Designing a minibinder for an ANTAR domain protein

The site on this ANTAR domain-containing protein from Methylococcus geothermalis poses a problem of mixed chemistry. Its helices expose leucine, valine and methionine side chains beside a number of glutamates, so a partner must cover a long nonpolar surface while accommodating the charges along it. The structures and binding effects described here may be plausible, but all are computed and none is measured.

Target sequence: MRDANAVERMNGALQTAGMAARSVAAGLVLLRMNRSEDPGLTDDEYEAFCWGLEQSVMEVAEVLDMAMHMLRTQTEETAHDPAQR

Starting binder, 92 residues folded into two helices: EEEERRRRRERRAEILAFERRRREFNRTIDKRLRDLRRRAIRRARDDDDDDDDDDDDDRVRRARLVYAIIKPIRRFLRRVAQNIIDLLLELV

Predicted structure:
């Protein structure tokens, strides 16, 4: 059985992921500003930096998806136990 | 009890395999971004015969600035992912 401390720590980790999403948004603004300036980033530089941010965001999203699925499955297994009804 | 322990071991193994794949992939991304930055610097120095040397210096400066900002953001995201992985290993 998961305790309240573990659930609270997971909630904090999810809040931090939200802050990370805001950091990516700020990074994208900086990328657009630096592409539009004269001289700005080349198309290759802009696309590579965008690609790097996208991969990092996708990693967090994949970890969040995995965590949600595993925790949901544990919750469903517990609720499905007849001894607890 | 034994079935629950087996499921827990399987979930842990899946999480650790994911962590290993992501670590390897992140090293590839980091190398590519470093190589991009190094090529931009080399390109500016090799184009000294061009009349727009000031534009090349500004382009190198901007690429360095963007890299310096993107790198900490990517590091932060990696820490966030690792924190979730570590916590998930405790919960499962």
């Amino acid at each position: 059985m998961r305790d309240a401390n573990a659930v609270e720590r997971m909630n904090g980790a999810l809040q931090t992921a939200g802050m990370a999403a805001r950091s990516v948004a700020a990074g994208l603004v900086l990328l657009r500003m630096n592409r539009s300036e004269d001289p700005g980033l080349t198309d290759d530089e802009y696309e590579a930096f965008c690609w790097g941010l996208e991969q990092s965001v996708m990693e967090v999203a994949e970890v969040l998806d995995m965590a949600m699925h595993m925790l949901r499955t544990q919750t469903e297994e517990t609720a499905h136990d007849p001894a607890q009804r | 009890e034994e079935e629950e322990r087996r499921r827990r071991r399987e979930r842990r193994a899946e999480i650790l395999a994911f962590e290993r794949r992501r670590r390897e992939f992140n090293r590839t991304i980091d190398k590519r971004l470093r190589d991009l930055r190094r090529r931009a610097i080399r390109r500016a120095r090799d184009d000294d015969d061009d009349d727009d040397d000031d534009d090349d210096d500004d382009r190198v400066r901007r690429a360095r600035l963007v890299y310096a900002i993107i790198k900490p953001i990517r590091r932060f995201l990696r820490r966030v992912a690792q924190n979730i992985i570590d916590l998930l290993l405790e919960l499962v």

Each variant carries edits to the binder and is compared with the parent, the best design up to that point.

1. The R7H/F18W variant is predicted to bind about as well as the parent. In the first helix, H7 gives up the arginine's salt bridge to target E77. W18 still covers target V63 and M66, reaches E59 and hydrogen-bonds to E62. Gain and loss may cancel, or both may be small. Neither edit is kept.

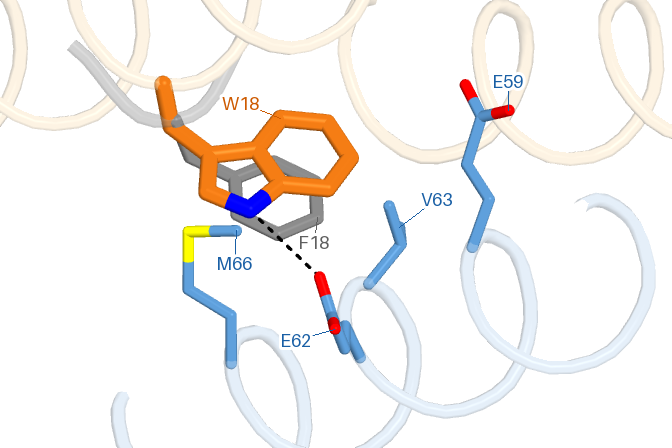
F18W beside target E59, E62, V63 and M66, with the old side chain gray, the new one orange and target residues blue. Throughout, dashed lines are the polar contacts of just the one model drawn; the description keeps to bonds found in a majority of the models.

2. For R32Q/L36E, predicted affinity is flat. Further along the first helix, Q32 rests on target W51 as the arginine does. E36 hydrogen-bonds to the backbone of target E45 but brings two negative charges together, which may offset the new bond. The parent stands.

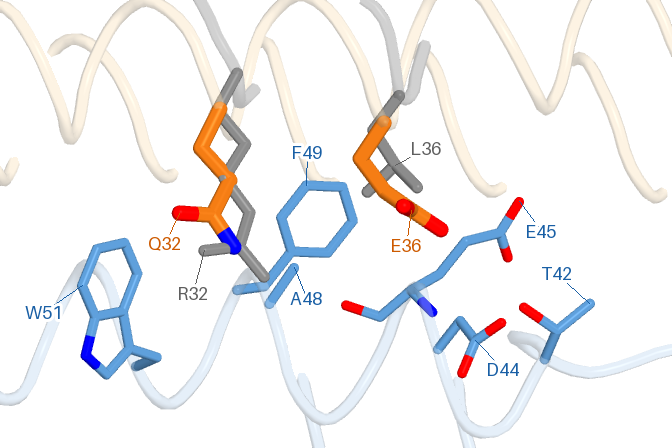
R32Q/L36E near target E45, A48, F49 and W51.

3. Modelling places F18I below the parent. Phenylalanine spans target E62, V63 and M66, whereas isoleucine reaches only M66. The shorter, β-branched side chain seems to leave this patch underfilled, and new salt bridges from binder R21 and R22 do not make up for it.

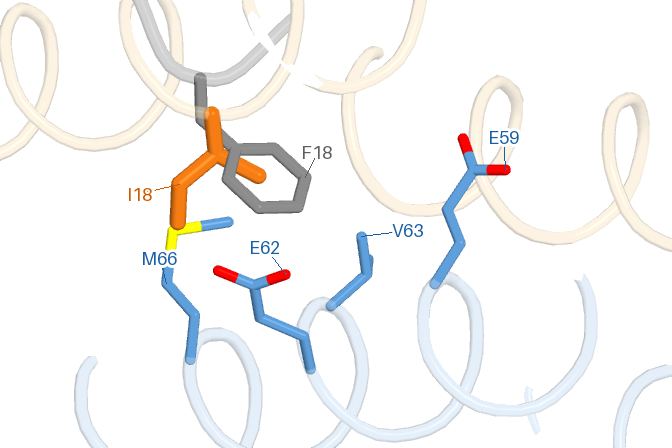
F18I with target E59, E62, V63 and M66.

4. Per the model, R22H/R59S probably impairs recognition of the target. H22 trades a salt bridge to target E62 for a hydrogen bond and loses the bond to the Q55 backbone. In the second helix, S59 only grazes the target's P39–T42 loop, which arginine lies along and hydrogen-bonds to. Either loss could be responsible.

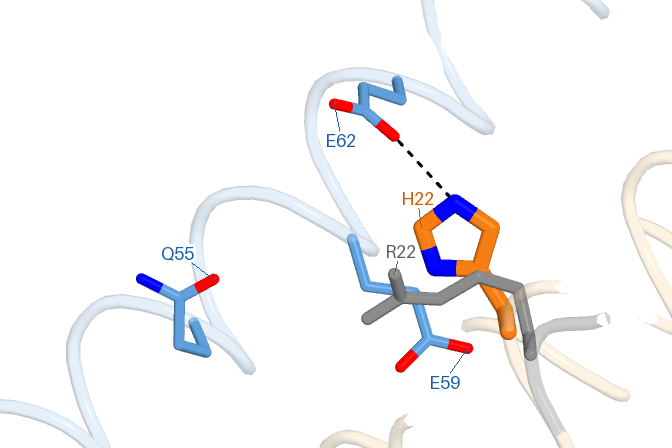
R22H with target Q55, E59 and E62.

5. I15R is predicted to underperform the parent by a wide margin. The isoleucine, in the first helix, lies against target M66 and M70. The variant has no reliable bound structure, so the cause must be inferred: a charged group is probably costly to bury between two methionines.

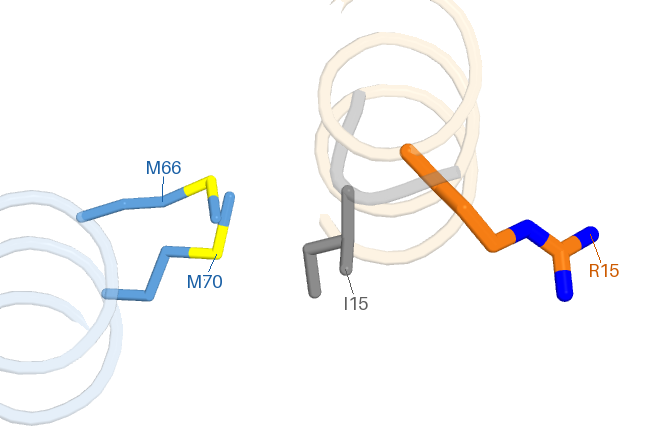
I15R overlaid on the parent's pose, with target M66 and M70.

6. The D55E/I70D variant is predicted to bind far worse, and it cannot be placed on the target with confidence. Binder D55 touches target P39 at the rim, while I70 nestles against target L31 and L53. A carboxylate among leucines is the likelier culprit, though the edits are not separated.

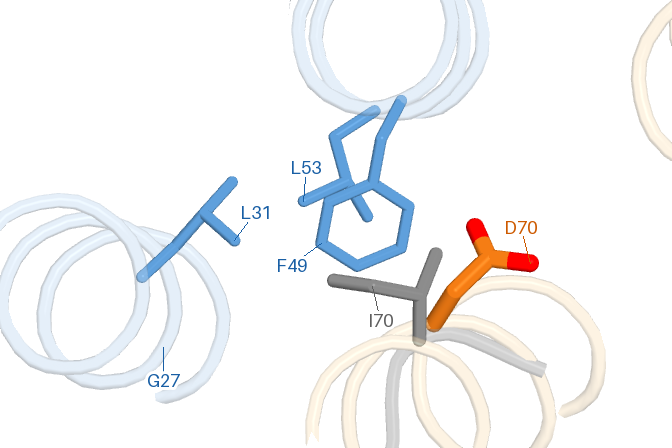
I70D among target G27, L31, F49 and L53.

7. For R22Q/L77R, predicted affinity falls steeply, with no dependable pose. Glutamine cannot form the salt bridge from binder position 22 to target E62. The larger disturbance is plausibly at binder L77, where arginine would force bulk and charge into a pocket lined by target A20, V24, S56 and V60.

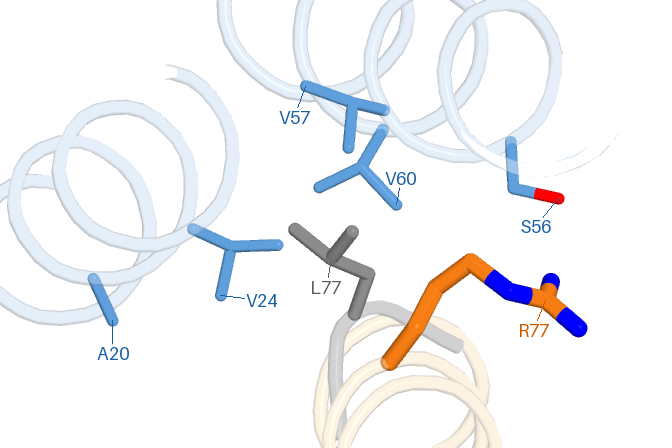
L77R among target A20, V24, S56, V57 and V60.

8. Modelling puts R74H/L91F far below the parent and leaves its pose uncertain. Binder R74 hydrogen-bonds to target S56 and the G52 backbone, which the shorter histidine may not reach. L91, near the binder's C-terminus, fits against target A6 and L71, where a rigid ring may be awkward. The blame cannot be divided.

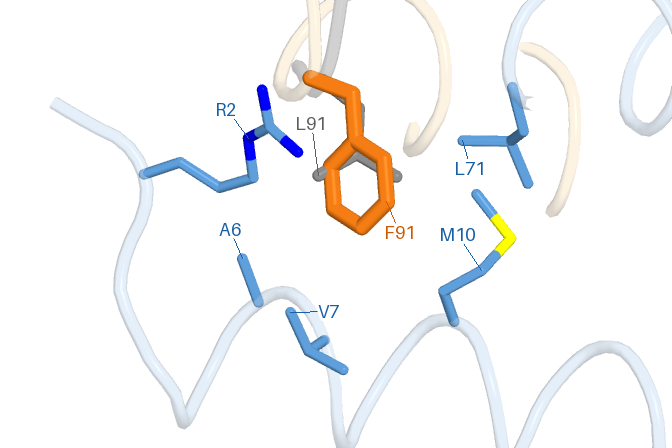
L91F with target R2, A6, V7, M10 and L71.

9. Per the model, R7Y/R59N probably leaves recognition intact. Y7 merely brushes target T73 and E77, and N59 has no lasting hold on the target loop. Both arginines therefore look dispensable, despite their polar bonds. The parent is retained.

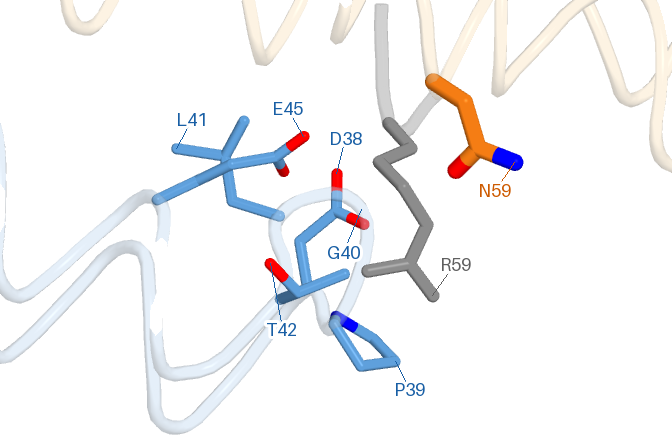
R59N beside the target's D38–T42 loop and E45.

10. I15M/I85T is predicted to underperform the parent. M15 preserves the contacts with target M66 and M70, but T85, late in the second helix, almost loses target V63. A smaller, more polar side chain on that valine is a reasonable explanation, although methionine may also contribute.

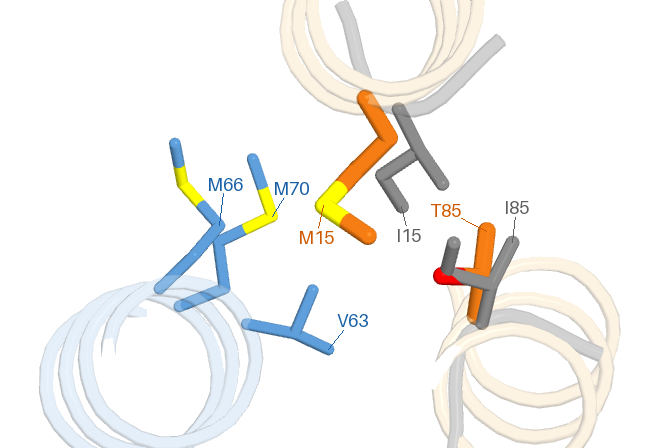
I15M/I85T with target V63, M66 and M70.

11. The F18L/R22L variant is predicted to bind about as well as the parent and is not adopted. Unlike isoleucine, L18 keeps target E62, V63 and M66, suggesting that coverage matters more here than aromaticity. L22 stays against target E59 without the arginine's polar bonds, so these appear replaceable, at least with binder R62 gaining a salt bridge to target D38.

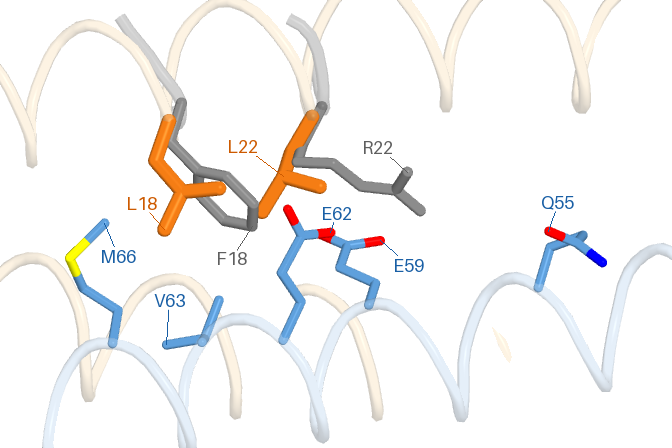
F18L/R22L with target Q55, E59, E62, V63 and M66.

12. For A40S/D55N, predicted affinity holds steady, and the parent is unchanged. S40 adds a hydrogen bond to target E45, which alanine scarcely touches, and N55 keeps the contact with target P39. A hydrogen bond at the rim probably earns little because water competes for it.

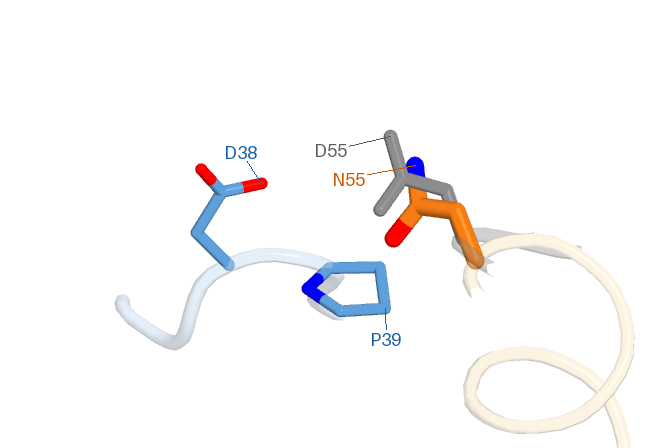
D55N beside target D38 and P39.

13. Modelling places E4R/R37A above the parent, and both edits are carried forward. Neither original residue, both in the first helix, holds the target steadily. R4 now just reaches target Q84, and A37 just reaches target F49. These contacts hardly explain the gain, though reversing a charge near the target's acidic tail may help.

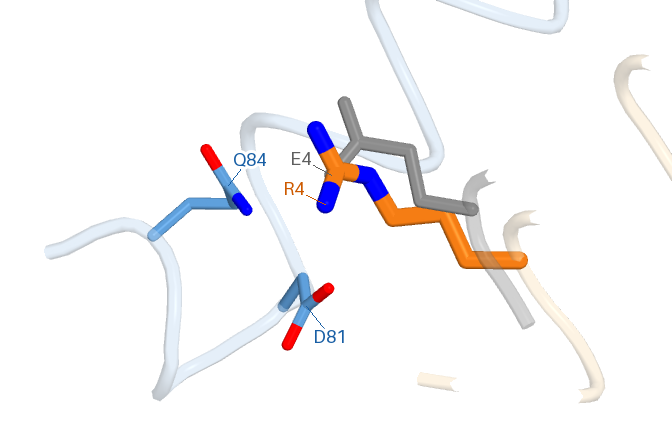
E4R near target D81 and Q84.

14. Per the model, I73L probably enhances recognition, and the variant becomes the parent. In the middle of the second helix, leucine keeps target S23 and L53 and adds V24, while binder I69 and R74 pick up target L31 and L53, respectively. Moving the branch one carbon outward seems to improve the fit, and leucine also favors helices.

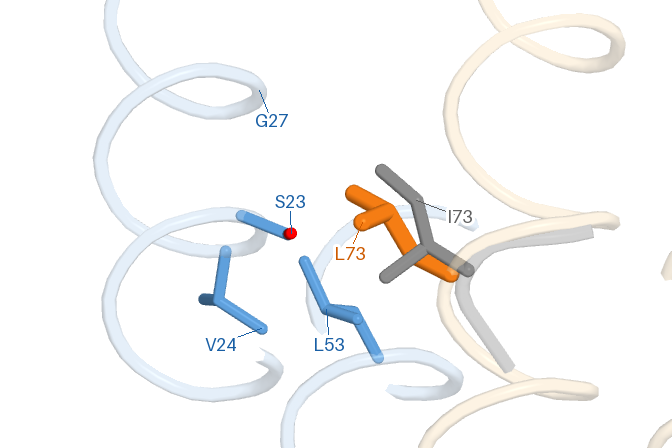
I73L with target S23, V24, G27 and L53.

15. L77S is predicted to underperform the parent severely, with no trustworthy pose. In this parent the leucine fills the space between target V24, S56, V57 and V60, and serine would leave a cavity. With the arginine variant, this suggests a position that needs a sizeable nonpolar side chain.

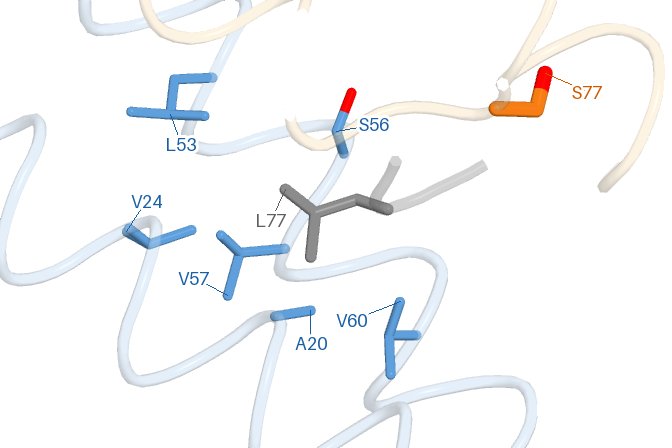
L77S overlaid on the parent's pose, with target A20, V24, L53, S56, V57 and V60.

16. The A63I/L87A variant is predicted to bind better, and both edits are kept. Early in the second helix, I63 settles against target G40 and L41 in a loop that alanine only skims. A87 still meets target R9 and M10 despite its size. The added loop packing is a plausible cause, but neither edit is tested alone.

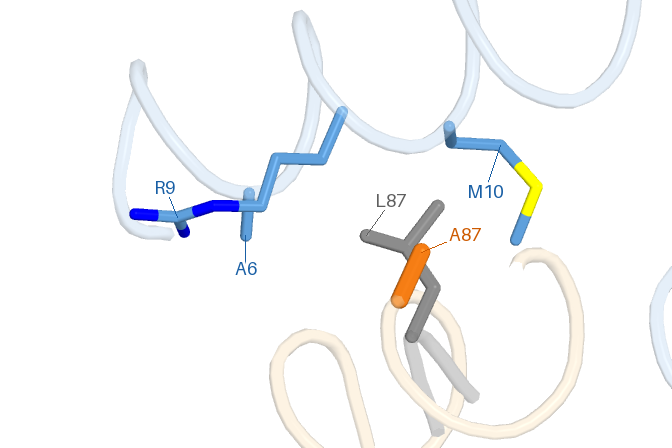
L87A with target A6, R9 and M10.

17. For L33K/L91F, predicted affinity drops sharply. In the first helix, K33 leaves target F49 for W51. F91 retains target A6, V7 and L71 but loses M10, and its backbone hydrogen bond moves from target Q74 to R2. The salt bridge from binder R4 to target D81 also disappears. Both variants containing L91F fare badly, which casts suspicion on the ring without isolating it.

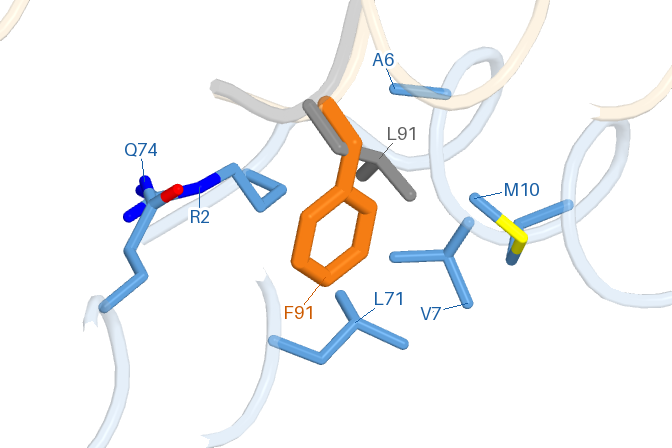
L91F with target R2, A6, V7, M10, L71 and Q74.

The best design overall is variant 16, which carries E4R/R37A/A63I/I73L/L87A. It has a confidently modelled interface and is predicted to bind far better than the starting design.

Final sequence: EEERRRRRRERRAEILAFERRRREFNRTIDKRLRDLARRAIRRARDDDDDDDDDDDDDRVRRIRLVYAIIKPLRRFLRRVAQNIIDALLELV

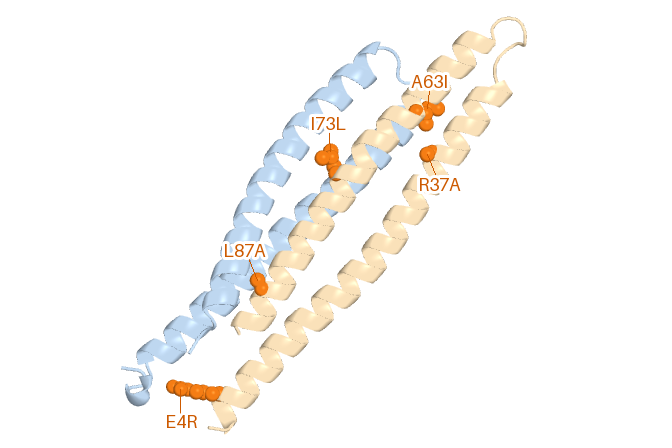
The final complex, with the target pale blue, the binder pale orange and side chains that differ from the start as orange spheres.

The predictions favor a continuous nonpolar face on the binder's second helix. The clearest preferences are leucine at 73, against target S23, V24 and L53, and leucine at 77, against target V24, V57 and V60. Paired edits also point to isoleucine at binder positions 63, 70 and 85, and to keeping R74 and L91, while alanine suffices at 87.

On the first helix, the predictions favor an uncharged, nonpolar residue at 15 for the target's methionines, and a side chain at 18 that reaches both target V63 and M66, as phenylalanine, tryptophan and leucine do. Binder L33 is probably best left on target F49. Rim positions such as 7, 32, 40 and 59 tolerate some polar substitutions, and R4 with A37 is preferred to the original pair. The changes to avoid are charges in the nonpolar core, side chains that underfill positions 18 and 77, and probably phenylalanine at 91.